The target is an ASCH domain-containing protein from Cylindrospermum stagnale.

Target sequence: MTINLAKKKQIPDPLISGIKTVTRRNWSLKTYQIITSAYDKGKKQHQAWTNCTFVPGAIQMGTITLTHRPYLEQLEDMPEEDVYHEGNLWESKIEFIQMLNFPLDEELCVVRFNFNQNILDNN

Starting nanobody, numbered sequentially along the chain: QVQLQESGGGLVQAGDSLRLSCAASGRTFRINAMGWFRQAPGKEREFVAGIRWREGTTHYADFVKGRFTISRDNVKNTVYLQMNSLKPEDTAVYYCAADTSKGGIRFGEYDTYWGQGTQVTVSS

Predicted structure:
Amino acid sequence: MTINLAKKKQIPDPLISGIKTVTRRNWSLKTYQIITSAYDKGKKQHQAWTNCTFVPGAIQMGTITLTHRPYLEQLEDMPEEDVYHEGNLWESKIEFIQMLNFPLDEELCVVRFNFNQNILDNN
Amino acid sequence: QVQLQESGGGLVQAGDSLRLSCAASGRTFRINAMGWFRQAPGKEREFVAGIRWREGTTHYADFVKGRFTISRDNVKNTVYLQMNSLKPEDTAVYYCAADTSKGGIRFGEYDTYWGQGTQVTVSS
Repeated sequence: MTINLAKKKQIPDPLISGIKTVTRRNWSLKTYQIITSAYDKGKKQHQAWTNCTFVPGAIQMGTITLTHRPYLEQLEDMPEEDVYHEGNLWESKIEFIQMLNFPLDEELCVVRFNFNQNILDNN
Repeated sequence: QVQLQESGGGLVQAGDSLRLSCAASGRTFRINAMGWFRQAPGKEREFVAGIRWREGTTHYADFVKGRFTISRDNVKNTVYLQMNSLKPEDTAVYYCAADTSKGGIRFGEYDTYWGQGTQVTVSS
């Protein structure tokens, strides 16, 4: 979502530039419990890819290190500053929420992170 | 949440064909790709075929290339696996998978949704 919108606006990928430090997922409660349990056991690093990895053509861009335990938050309760941290591609919280197209009371899993880009020259 | 429902499995004879379907339902951001995996008794789950949702680009495991065809219906949010020239070694539970990762951020299996599976049994 974020990288496609950045391409349309002809601006740098917010993940690569370091602007994007939070993402929201509509995972099931079961998935949420699994990822938070994994976090509690020390699984804090994940991969960043240009596309889905089970179809050819995806390239690993780098790694993501979680800075906080994932948590649930109603969409309406999203902090205004997260519009920037989601990628700074929207002018307001209202615009961001309209793009997501979920009810205001939808509980989404909030994941906060830092991105570390691969330093290999041919990537 | 995304829910996946497979259908079309069954018992067939070697050489027969089957068509598997998997419908995605529920509230979702965006499906990036869907695919099929299979697991035979006592074996690890293995990739069979995948399709990128927007482009329609396909990929097949070497063991099924030429016999199986993956396709999609964007309107119904449904992926299909046409399986021709079935062999006894194709016997497995077939799982549908959907990748919903966003912005290049993949949390491994947490961004992959799985169906409950459909049994395919090929007798000699």

All structures and changes in binding described here are computed predictions rather than measurements.

The first design swaps R to N at position 52, in the binder's CDR2, where the arginine rests against target V55. Predicted binding is weaker. The asparagine cannot be placed reliably, so the reason is uncertain, though it may be too short to reach V55.

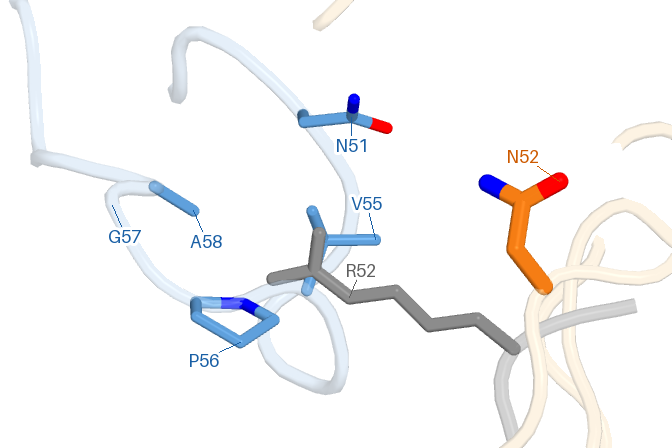
R to N at position 52, with the old side chain gray, the new one orange, and target N51, V55 and P56 blue. In every panel, a dashed line is a polar contact in that particular model; the text goes by what most predictions agree on, which may be fewer bonds.

In CDR3, the swap is R to N at position 106. The arginine lies against target W49 and forms a backbone hydrogen bond with target Q47. Predicted affinity is higher, and this design becomes the incumbent, so N106 carries forward. The asparagine keeps the W49 contact without the Q47 bond, while binder R52 and K102 gain hydrogen bonds to target N51 and R25, respectively. A smaller, neutral residue may let the loops settle more favorably.

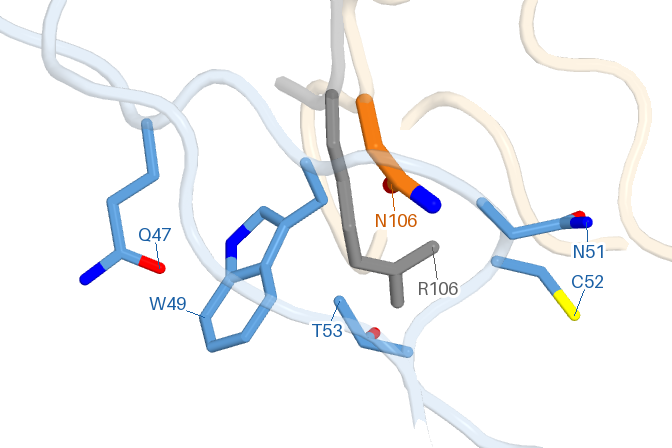
R to N at position 106, beside target Q47, W49 and N51.

Next comes Y to L at position 110. This CDR3 tyrosine touches target W27, T31, I34, I35 and H46, and its backbone hydrogen-bonds to W27. Predicted binding is essentially unchanged, and the incumbent stays. Leucine retains all of these contacts except H46, suggesting that nonpolar bulk serves this largely hydrophobic patch about as well as a ring.

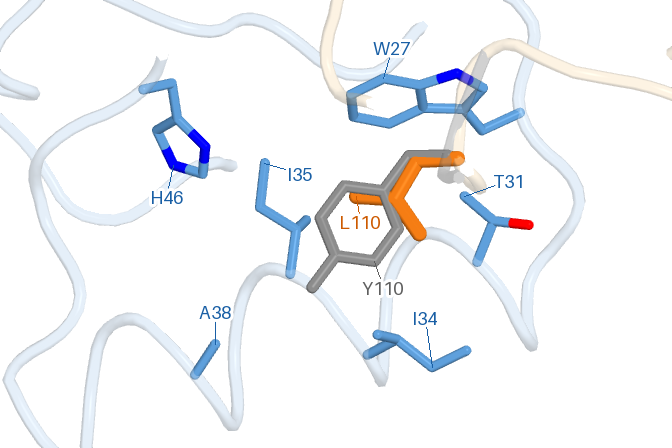
Y to L at position 110, with target W27, T31, I34, I35 and H46.

In CDR1, R to N at position 30 replaces a side chain that only grazes target M1. The modelled interaction gets weaker. The asparagine brushes target N26 and F102, while binder R27 loses its backbone bond to N26 and binder F29 loses contact with target R24. The cost probably comes from disturbing these neighbors in the loop.

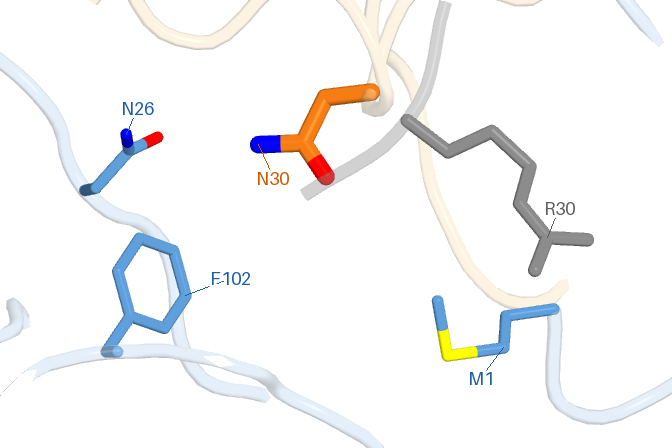
R to N at position 30, with target M1, N26 and F102.

The swap of F to V at position 107 alters a CDR3 residue nestled among target T23, R25, W27, H46, I64 and V111. This design is expected to be a much weaker binder. Valine reaches only H46 and I64, and likely leaves empty much of the pocket that the ring fills.

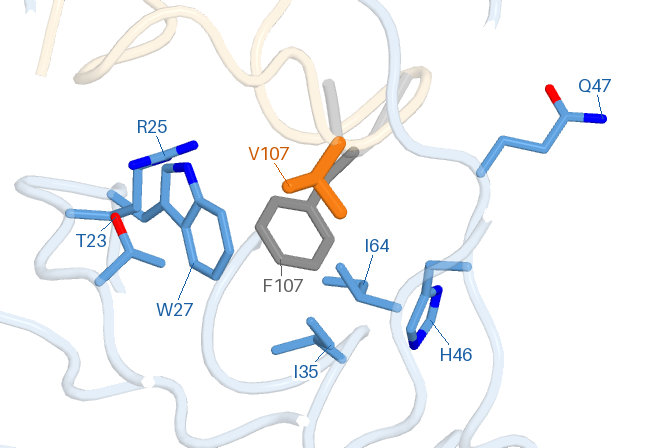
F to V at position 107, among target T23, R25, W27, H46 and I64.

Also in CDR3, K to V at position 102 replaces a lysine that sits near the positive charges of target K20 and R25 and bonds to R25 through its backbone. Predicted affinity is about the same, so the incumbent stands. Valine keeps the bond and leans on R25. Removing the repulsion should help, but some cost of the branched side chain may cancel the benefit.

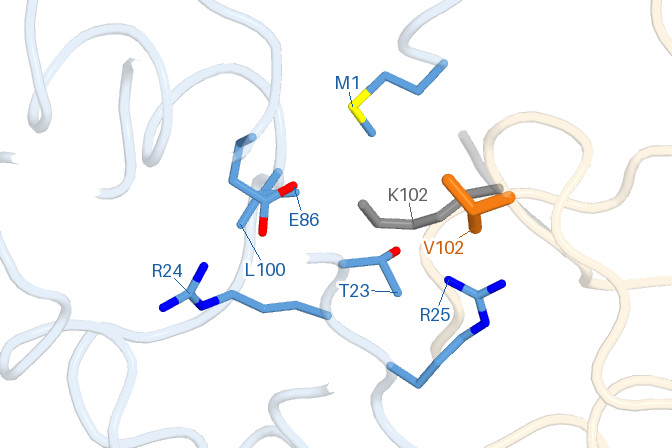
K to V at position 102, near target T23, R24 and R25.

Another design swaps D to I at position 99, where the CDR3 aspartate lies against target C52 and F54. Predicted binding is far weaker. The isoleucine's placement is too uncertain for contacts to explain the loss.

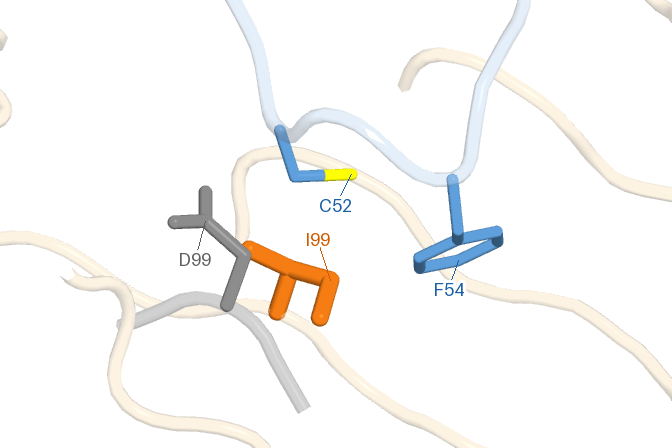
D to I at position 99, beside target C52 and F54.

D to G at position 99 removes the same side chain from beside target C52 and F54. Predicted affinity is lower than the incumbent's. Glycine hardly reaches either residue, and binder R27 and F29 lose contacts too, although some appear elsewhere. Lost packing and a more flexible loop may both contribute.

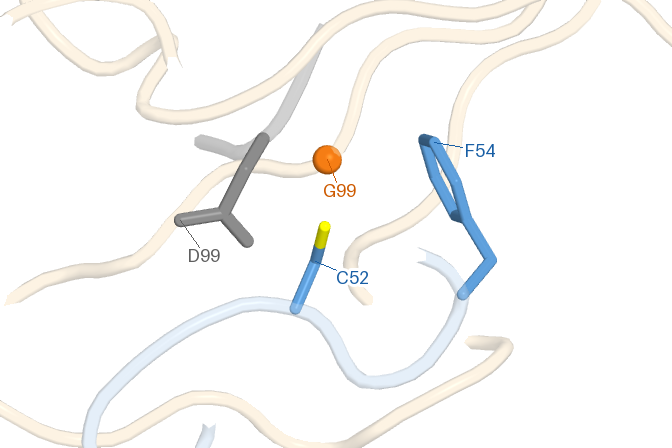
D to G at position 99, with target C52 and F54.

With D to H at position 99, a ring takes the aspartate's place against target C52 and F54. The modelled interaction gets weaker. Histidine still touches both, so these contacts do not account for the result. Taken together, the three swaps suggest that aspartate's particular size or charge suits this part of the loop.

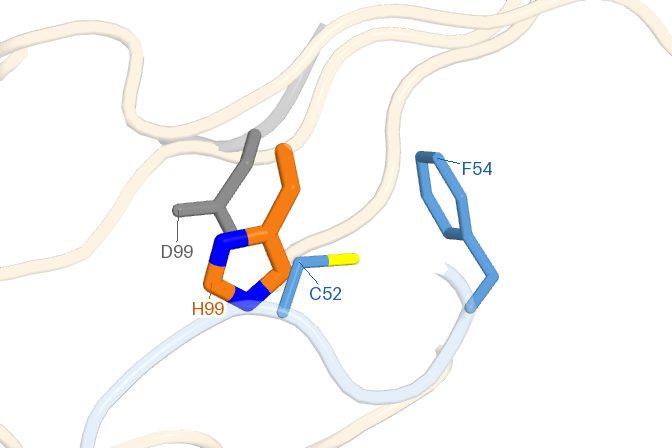
D to H at position 99, next to target C52 and F54.

Further along CDR3, T to P at position 112 changes a residue that rests on target F54. Predicted affinity is much lower. Proline touches target C52 instead, and contacts shift widely, with losses at binder Q1, R27 and F29. Its rigid ring and missing backbone NH may reshape the loop and alter how the nanobody sits.

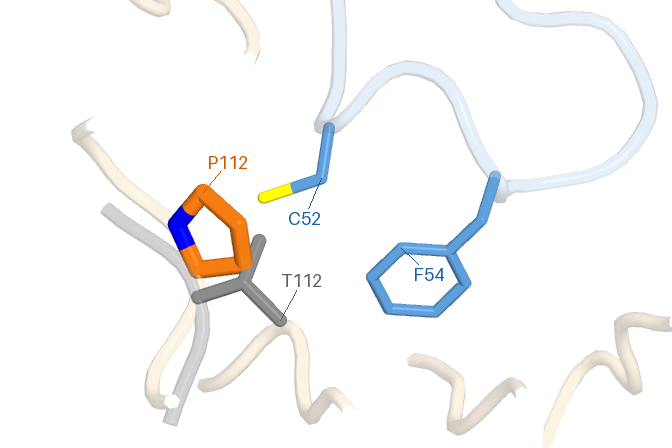
T to P at position 112, with target C52 and F54.

The next swap is S to A at position 101, a CDR3 site in only glancing contact with target R25. Predicted binding holds level, and the swap is not kept. Alanine skims R25 just as lightly, so the serine hydroxyl appears to contribute little.

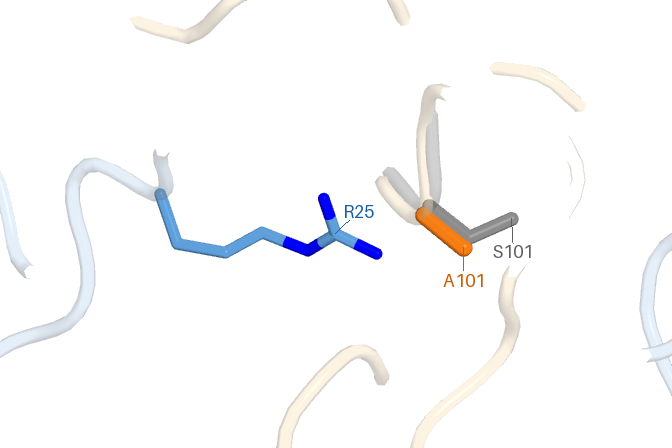
S to A at position 101, near target R25.

F to S at position 107 puts a small polar residue where the ring meets target T23, R25, W27, H46, I64 and V111. The modelled interaction gets far weaker. No dependable position emerges for the serine. As with valine, an underfilled pocket is a plausible cause.

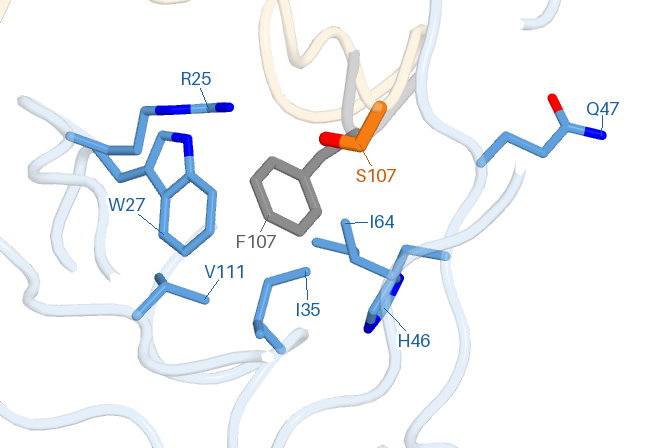
F to S at position 107, among target R25, W27, H46, I64 and V111.

Back in CDR1, F to Y at position 29 adds a hydroxyl to a ring surrounded by target R24, R25, N26, L100, F102 and L108. The result is expected to be a far weaker binder. Tyrosine makes only faint contact with target L100, N101 and F102, and binder R27 loses its hold on target N26 and P103. The site may lack room or a partner for the hydroxyl, displacing the loop.

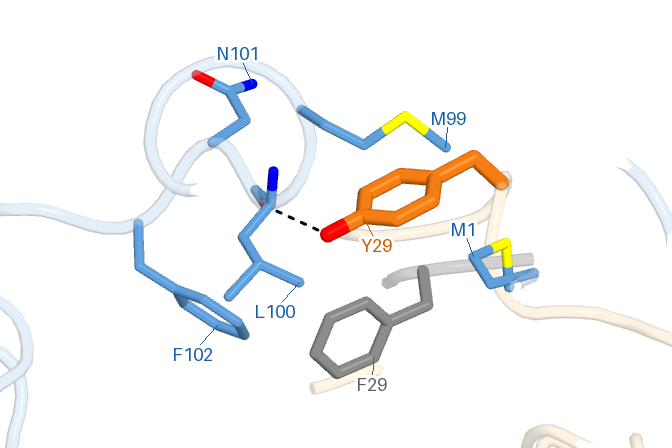
F to Y at position 29, with the old binder overlaid on the new pose near target L100, N101 and F102.

G to L at position 103 adds a side chain where CDR3 passes lightly by target M1, T2, L15 and K20. Predicted binding is weaker. Leucine merely brushes M1, and binder F107 loses contact with target H46. The added bulk finds little to rest on, and the loop may depend on glycine's backbone freedom.

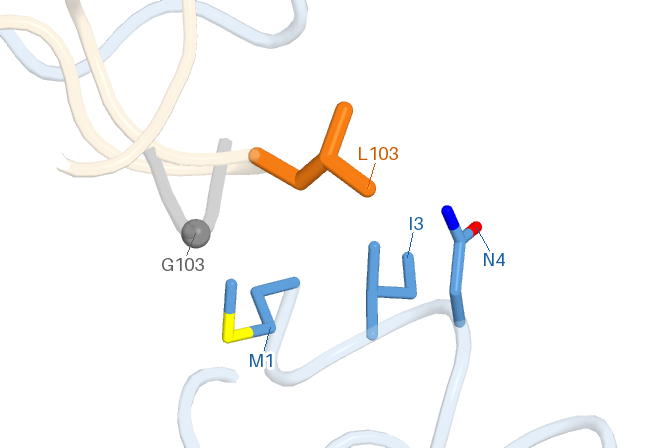
G to L at position 103, with the old binder overlaid on the new pose near target M1, I3 and N4.

F to D at position 107 introduces a negative charge in place of the ring contacting target T23, R25, W27, H46, I64 and V111. Predicted affinity is far lower. Where the aspartate sits is unclear. Like valine and serine it probably lacks the necessary bulk, and burying its charge could be costly even with R25 nearby.

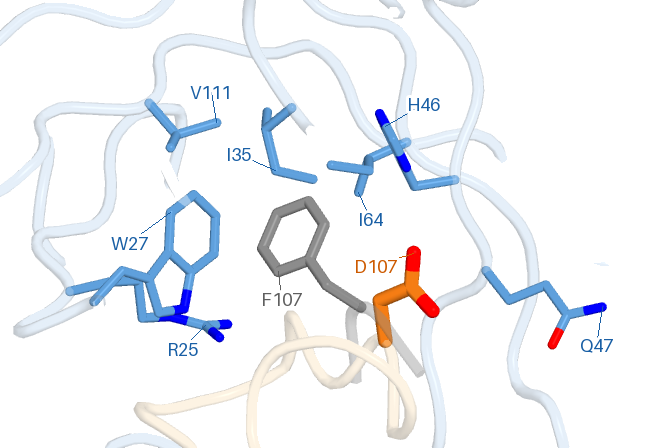
F to D at position 107, among target R25, W27, H46, I64 and V111.

K to A at position 102 trims the lysine that lies near target K20 and R25 and forms a backbone bond to R25. The modelled interaction gets stronger, and this design becomes the incumbent. Alanine preserves that bond, and binder N106 gains a backbone bond with target W49 and contact with target N51, although binder I105, F107 and Y110 shed some packing. Since valine also removes the charge without a gain, the benefit likely combines reduced repulsion with a small, unbranched side chain.

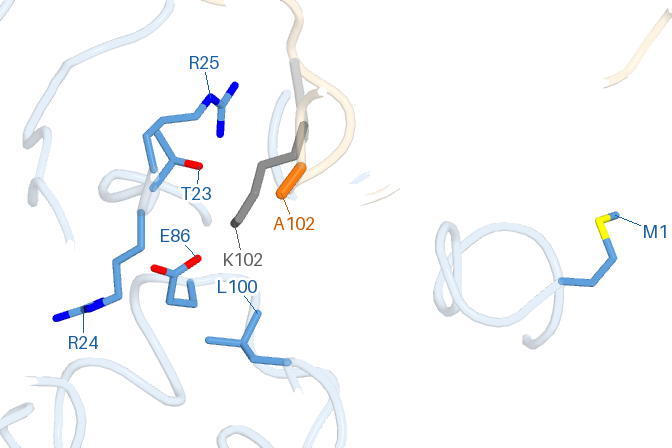
K to A at position 102, near target T23, R24 and R25.

The best design overall carries R to N at position 106 and K to A at position 102. It is expected to be a much stronger binder than the starting nanobody, with moderate confidence in the modelled interface.

Final sequence: QVQLQESGGGLVQAGDSLRLSCAASGRTFRINAMGWFRQAPGKEREFVAGIRWREGTTHYADFVKGRFTISRDNVKNTVYLQMNSLKPEDTAVYYCAADTSAGGINFGEYDTYWGQGTQVTVSS

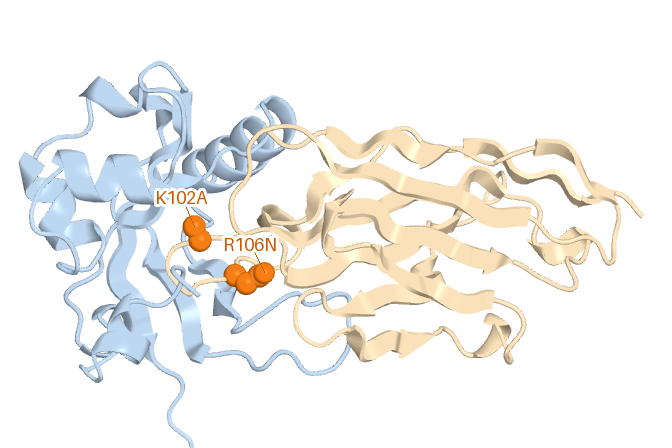
The whole final complex, with the target pale blue, the binder pale orange, and binder A102 and N106 as orange spheres.

Against this target, the predictions favor a binder anchored by two phenylalanines. Binder F107 fills the pocket around target W27, I64 and V111, and binder F29 fits between target R25, L100 and F102. Around them, binder I105 meets target L15 and F113, binder D111 forms a salt bridge with target R25, and framework F37 and F47 lie against target F54, though no swap tests these residues. Binder position 110 accepts either tyrosine or leucine against the helix bearing target T31 and I35.

Elsewhere on the binder, the predictions favor compact, neutral residues at two initially positive sites: alanine at 102, facing the basic target R25, and asparagine at 106, against target W49. They also favor keeping the binder's arginines at 30 and 52 and its aspartate at 99. The swaps to avoid include a small residue at 107, a hydroxyl on the ring at 29, and those likely to constrain CDR3, such as leucine at 103 or proline at 112.